Target, an MmcQ/YjbR family DNA-binding protein from Humibacillus sp. DSM 29435: MKLDQVTEHLSALEGVHQREQGGLLRWTVRGRLVARQLDDDALVIRSGFTEREALIAEHPETFTVAPRFEAHMMVVVELGSASSAAVRGALDAAWSLQTQGRA

Starting design, a 75-residue minibinder: QEEEYYDELINAIEDFKEYAKEADSEKDLERLEALIDFIEEELNKMGGNVAAYRRQLARFKRRVRRLRRRIRRRQ

Structure prediction before any mutation:
Amino acid sequence: MKLDQVTEHLSALEGVHQREQGGLLRWTVRGRLVARQLDDDALVIRSGFTEREALIAEHPETFTVAPRFEAHMMVVVELGSASSAAVRGALDAAWSLQTQGRA
Amino acid sequence: QEEEYYDELINAIEDFKEYAKEADSEKDLERLEALIDFIEEELNKMGGNVAAYRRQLARFKRRVRRLRRRIRRRQ
Repeated sequence: MKLDQVTEHLSALEGVHQREQGGLLRWTVRGRLVARQLDDDALVIRSGFTEREALIAEHPETFTVAPRFEAHMMVVVELGSASSAAVRGALDAAWSLQTQGRA
Repeated sequence: QEEEYYDELINAIEDFKEYAKEADSEKDLERLEALIDFIEEELNKMGGNVAAYRRQLARFKRRVRRLRRRIRRRQ
């Protein structure tokens, strides 16, 4: 999956704002992070611990946890190996996580 | 809004609150401690009035101490 496809998907979600910080894109809803770039080929996506474990189990070549994110509700995504359906699903789940009663 | 410049700090605070509700294991304790360390480091980098956040961090530290005592009593 390519970054342009990620941008297109996230921009269609209600209330999502795209911003740039340090030359890398990030997306928020209601002031909460949904996803951000790590580099040209990778994202960090908001993901609850149970969902993260399921994503890694299903797609271990795509979803990982860097040690620095282990305690955070985040998952790392390698876009080059990613199924578009899996990433879109993870982005939708991230949006849902960040919009549930947090306003 | 200016809050979006603190989005990872805000997420870590909310992750702590949500996760601490059911935290009960040594792994849970390790994660909560790591979140505290992250929040403190981010507050140390900020050059503004962060007193409210530091008070919240103090509450989180007390909650972790209580959890640690509970876990140790079971061992």

The target site combined basic side chains (Arg26, Arg36, Arg46) and nonpolar ones (Leu33, Phe49) with a loop bearing Glu70, Ala71, His72 and Met73. The binder's first helix met the arginines with Asp7, Glu8 and Asp15, while its second helix lay against the loop. All structures and binding outcomes were computed, and none was measured. Each round made swaps in the working design, the best binder up to that point, and was judged against it.

## Round 1

Glu4Gln left predicted affinity about the same. The glutamate, in the binder's first helix, had no stable partner, and glutamine only grazed target Gln21 and Arg26. The charge appeared to contribute little, and the swap was not kept.

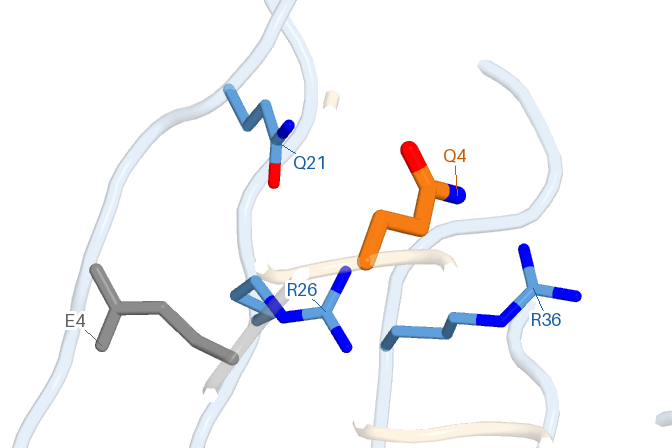
Glu4Gln near target Gln21, Arg26 and Arg36, with the old side chain gray, the new one orange and target residues blue. Only one of the repeated predictions is pictured each time, with dashes for its possible hydrogen bonds; only those that persist from model to model count as bonds in the text.

## Round 2

Glu4Ser also made no appreciable difference to predicted binding. Like glutamate, the shorter serine formed no lasting contact with the target, suggesting a peripheral position. Glu4 stayed.

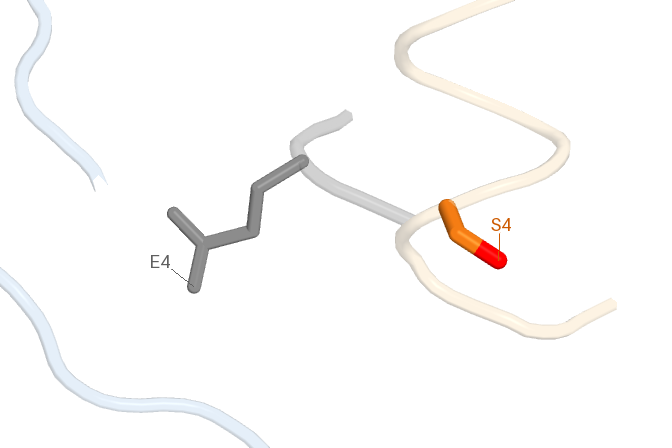
Glu4Ser, with no target residue close enough to be drawn.

## Round 3

With Leu35Tyr, predicted affinity fell sharply. Leucine in the second helix had rested against target Ala71 and His72, and the variant could not be placed reliably. A larger, rigid ring may have crowded this loop. Leu35 was retained.

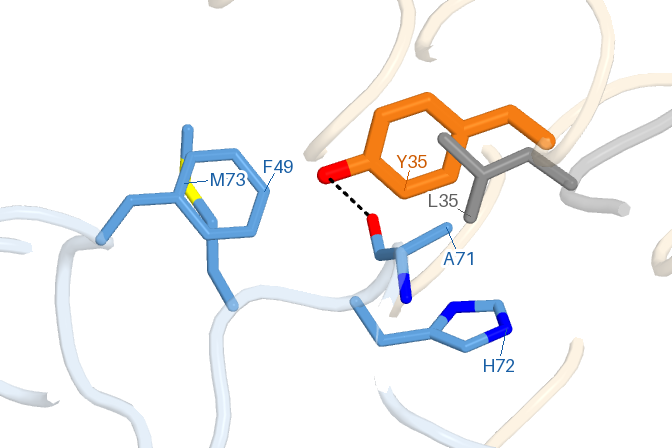
Leu35Tyr beside target Phe49, Ala71, His72 and Met73.

## Round 4

Asn11His/Phe38Leu was a far poorer predicted binder and was discarded. Asn11 had lain against target Arg46 and hydrogen-bonded to Gln98, while Phe38 in the second helix had contacted target His72. No dependable binding arrangement emerged. Added bulk at position 11 or loss of the aromatic ring at 38 could have been responsible.

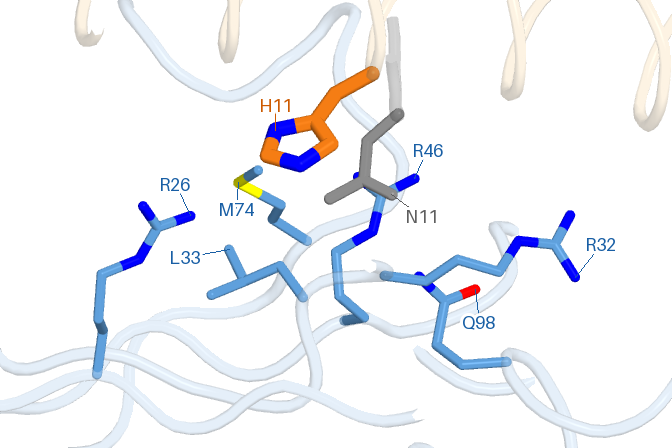
Asn11His amid target Arg26, Arg32, Leu33, Arg46, Met74 and Gln98.

## Round 5

Tyr19Trp/Leu35Met was expected to reduce affinity greatly. Tyr19, in the first helix, had leaned on target Phe49, and Leu35 on target Ala71 and His72. The variant's placement was uncertain, and the effects of a larger ring and of a more flexible, unbranched chain could not be separated. Neither swap was kept.

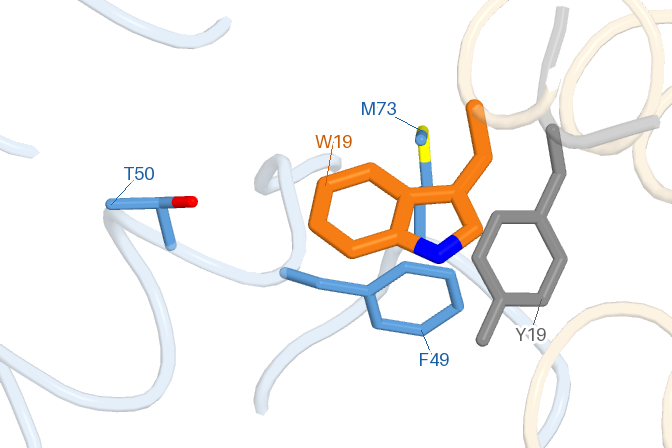
Tyr19Trp near target Phe49, Thr50 and Met73.

## Round 6

Glu8Arg was expected to be a weaker binder. Glu8 had formed a salt bridge with target Arg36, and the variant lacked a convincing bound position. Placing a positive charge beside that arginine probably introduced repulsion. The working design was unchanged.

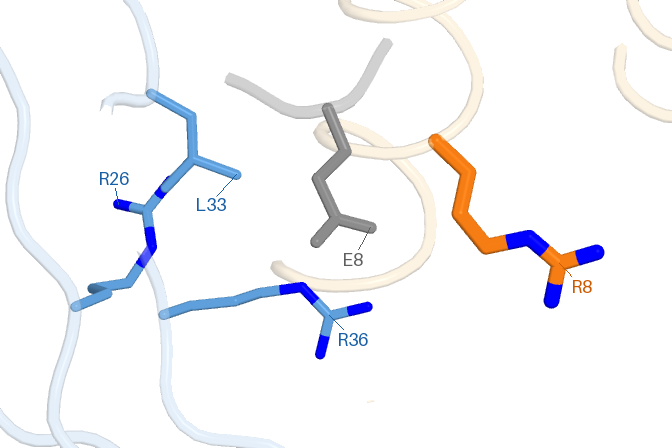
Glu8Arg facing target Arg26, Leu33 and Arg36.

## Round 7

Predicted affinity rose with Asn11Ala. Alanine gave up the hydrogen bond to target Gln98 and only brushed Arg46 and Met74, but binder Glu14 gained contact with target Arg32. A small, helix-favoring residue may have let the first helix settle more comfortably, outweighing the lost bond. The variant became the working design.

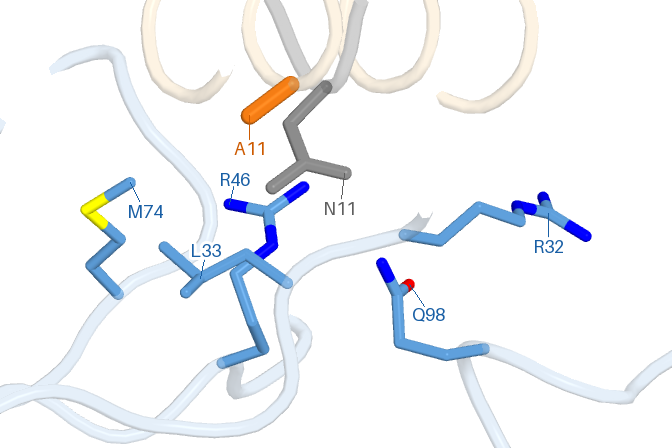
Asn11Ala among target Arg32, Leu33, Arg46, Met74 and Gln98.

## Round 8

Glu14Lys was far inferior by the score. Glu14 had lain along target Arg32 and formed a salt bridge with it, whereas the lysine variant yielded no trustworthy complex. The charge reversal likely turned attraction into repulsion, and Glu14 was retained.

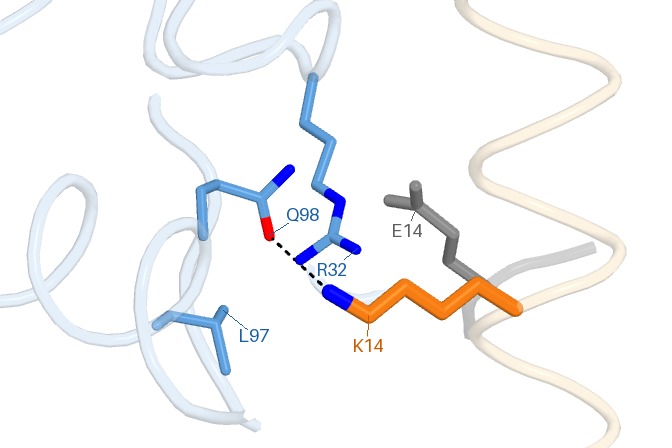
Glu14Lys near target Arg32, Leu97 and Gln98.

## Round 9

Tyr19Asn gave a better predicted binder and was carried forward. Tyrosine had touched both Phe49 and Met73 of the target, and asparagine kept only the Phe49 contact. The contacts did not explain the gain, although a smaller side chain may have fitted more easily.

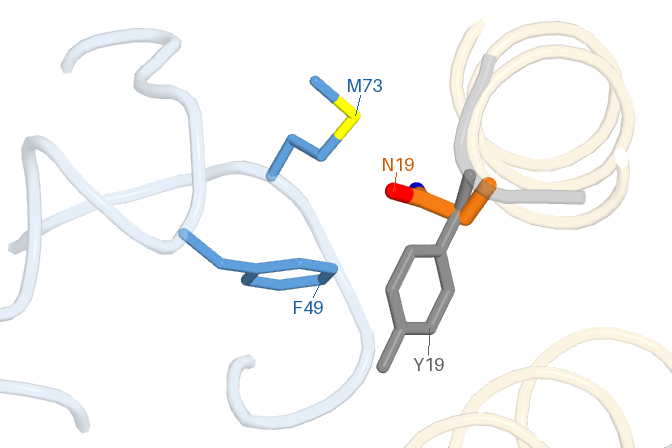
Tyr19Asn beside target Phe49 and Met73.

## Round 10

Ala11Trp/Glu14Asp caused a steep fall in predicted affinity and was dropped. Where alanine had just reached target Arg46, tryptophan pressed against Leu33, Arg36 and Val44. The shorter Asp14 lost the hold on target Arg32, salt bridge included, and found no replacement. Either the indole's bulk or the acid's reduced reach may have been costly, and the new contacts did not compensate.

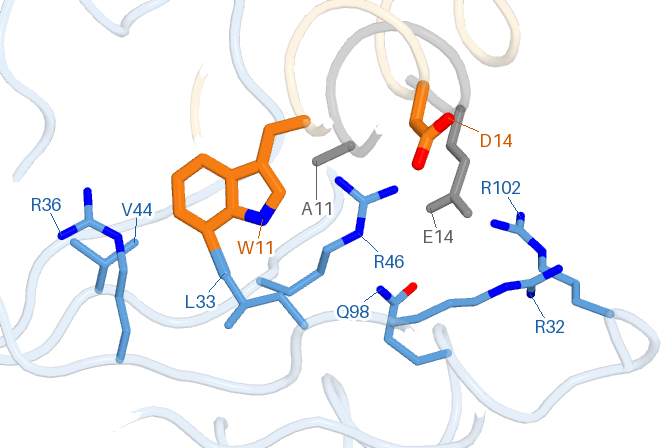
Ala11Trp/Glu14Asp with target Arg32, Leu33, Arg36, Val44, Arg46, Gln98 and Arg102.

## Round 11

Glu4Gln, repeated on the updated working design, again left predicted affinity essentially level. Glu4 now rested against target Gln21, and Gln4 replaced this with a backbone hydrogen bond to the same residue. The exchange appeared even and was not adopted.

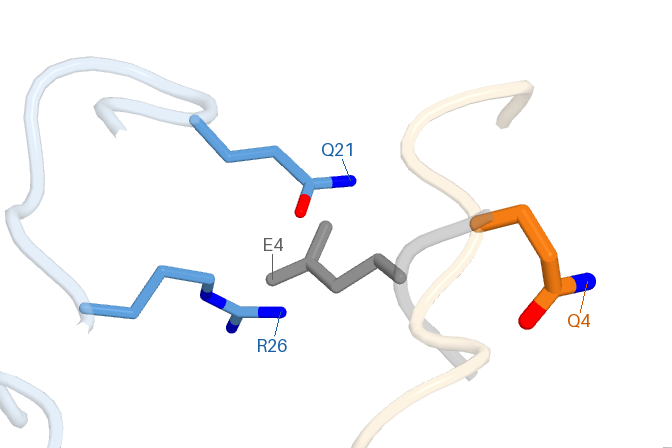
Glu4Gln next to target Gln21 and Arg26.

## Round 12

Glu8Asp/Lys21Gly was expected to enhance affinity, and both swaps entered the working design. Asp8 preserved the salt bridge to target Arg36, and binder Asp7 gained contact with target Leu33. Position 21, in a binder loop, had no steady partner as lysine or glycine. The shorter acid may have drawn the helix closer, or glycine may have eased the loop, but neither was tested alone.

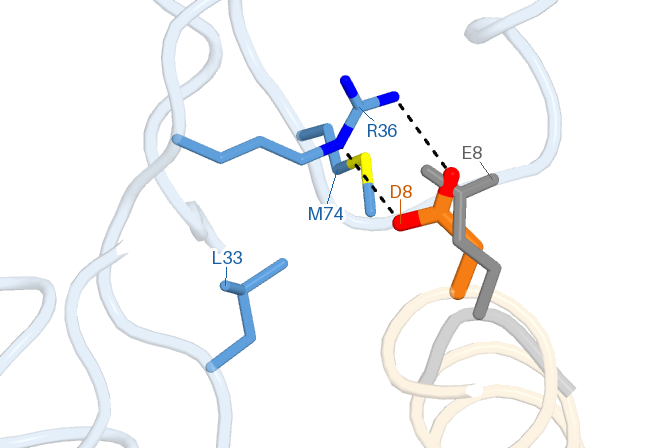
Glu8Asp near target Leu33, Arg36 and Met74.

## Round 13

Arg31Lys lowered predicted affinity and was set aside. In the second helix, lysine still touched target Phe49 and Ala71 and remained near the like-charged Arg52, but it lost arginine's salt bridge to Glu70. Binder Lys27 also lost its bridge to Glu70, and Asp7 its contact with target Leu33. A new bridge from binder Glu4 to target Arg36 did not offset this. Arginine's longer reach and broad charged group probably suited Glu70 better.

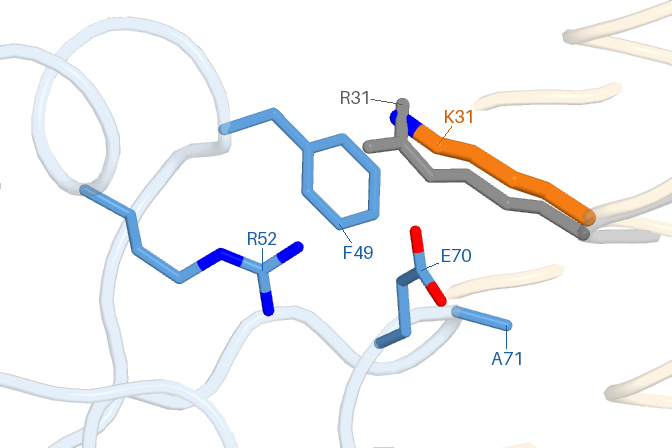
Arg31Lys among target Phe49, Arg52, Glu70 and Ala71.

## Round 14

Glu18Phe was roughly equivalent by the score. Glu18, in the first helix, had contacted target Met73 and formed a salt bridge with Arg102. Phenylalanine lay against Met73, Leu97 and Arg102, so added nonpolar contact apparently balanced the lost charge pair. The working design kept Glu18.

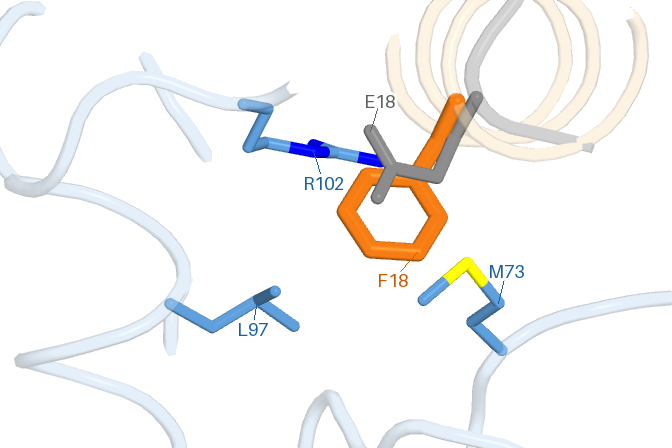
Glu18Phe against target Met73, Leu97 and Arg102.

## Round 15

Lys27Tyr produced a poorer predicted binder. This second-helix position exchanged its salt bridge with target Glu70 for a hydrogen bond. Binder Asp7 lost contact with target Leu33, while Glu4 gained a backbone hydrogen bond to target Gln21. A neutral hydroxyl was probably a weaker partner for Glu70 than a positive charge, and Lys27 stayed.

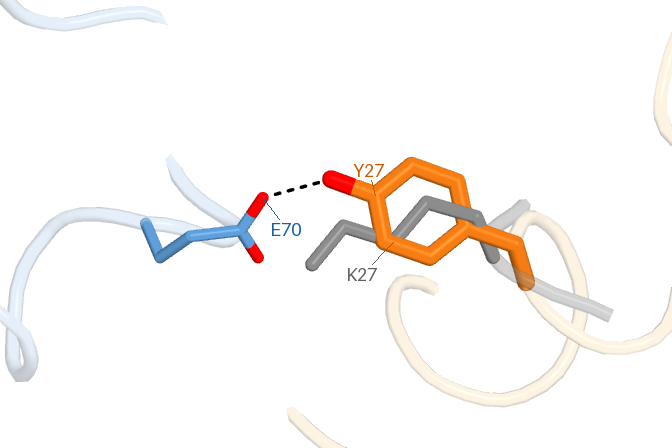
Lys27Tyr facing target Glu70.

## Round 16

Glu18Asp/Arg31Asn was inferior by the score and was not kept. Asp18 touched target Ala103 instead of Met73 and Arg102. Asn31 retained target Ala71 but lost Phe49 and the Glu70 salt bridge, while escaping the nearby charge of Arg52. The result agreed with round 13 on the value of Arg31, although either shortened side chain could have contributed.

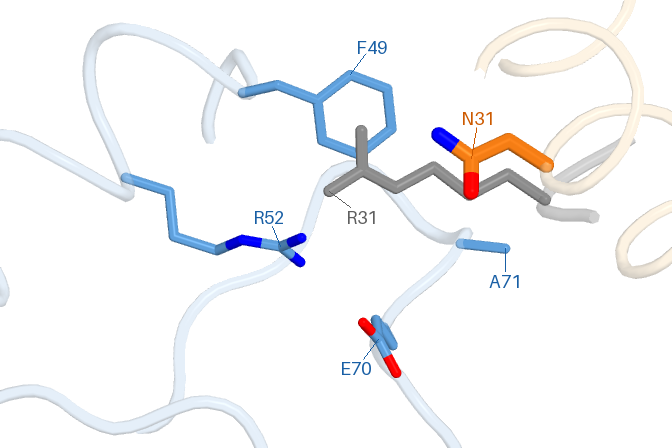
Arg31Asn near target Phe49, Arg52, Glu70 and Ala71.

## Round 17

Asp8Tyr/Glu18Phe was expected to be a stronger binder and became the working design. Tyr8 gave up the salt bridge to target Arg36, nestled against Val44, Phe69 and Met74, and made a backbone hydrogen bond with His72. Phe18 traded the bridge to target Arg102 for contact with Leu97, keeping Met73. The binder shifted, bringing its Glu3, Glu4 and Tyr5 against target Gln21, Arg36 and Phe69, respectively. Because Glu18Phe alone had been neutral on the same background, the gain likely came from Tyr8 occupying a nonpolar patch, perhaps with help from Phe18.

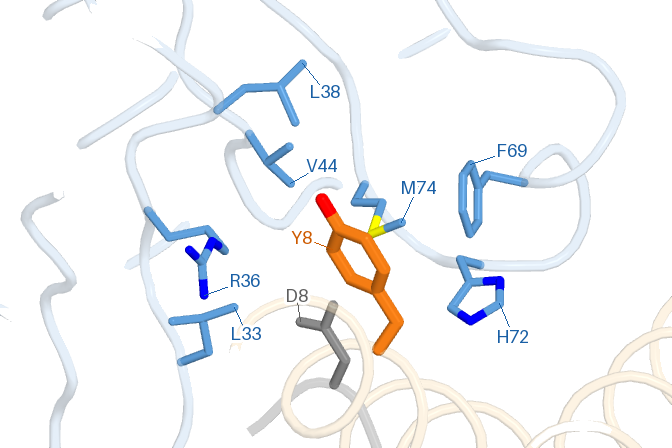
Asp8Tyr amid target Leu33, Arg36, Leu38, Val44, Phe69, His72 and Met74.

## The final design

The best design overall carried Glu8Tyr/Asn11Ala/Glu18Phe/Tyr19Asn/Lys21Gly. It was a far better predicted binder than the starting design, and its interface was modelled with confidence.

Final sequence: QEEEYYDYLIAAIEDFKFNAGEADSEKDLERLEALIDFIEEELNKMGGNVAAYRRQLARFKRRVRRLRRRIRRRQ

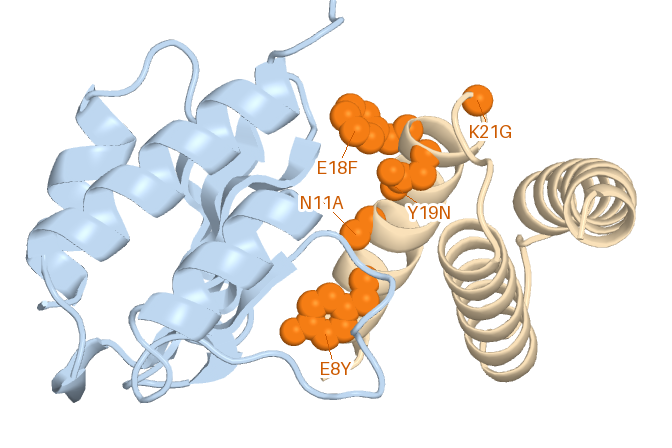
The whole final complex, with the target pale blue, the binder pale orange and side chains that differ from the start as orange spheres.

## What the predictions favored

On the first helix, the predictions favored acids facing the target's arginines, with an aromatic side chain among them. In the final model, binder Asp7 paired with target Arg26 and Arg36, and binder Glu14 and Asp15 with target Arg46. Binder Tyr8 covered target Val44, Phe69 and Met74. Small residues were preferred at binder positions 11 and 19, while position 18 accepted glutamate or phenylalanine and position 4 tolerated every swap tried.

On the second helix, the predictions favored positive charges from binder Lys27 and Arg31 toward target Glu70, with arginine preferred at 31 despite the nearby target Arg52. Binder Leu35 and Phe38 supplied nonpolar contact with the target loop around His72, and binder Glu42 paired with target Arg68.

The changes to avoid, by these predictions, were positive charge at binder positions 8 or 14, tyrosine at 35, and loss of the salt bridges to target Glu70. Larger rings at binder positions 11 or 19 and shortening of Glu14 or Phe38 also looked unfavorable, although each was tested only alongside another swap.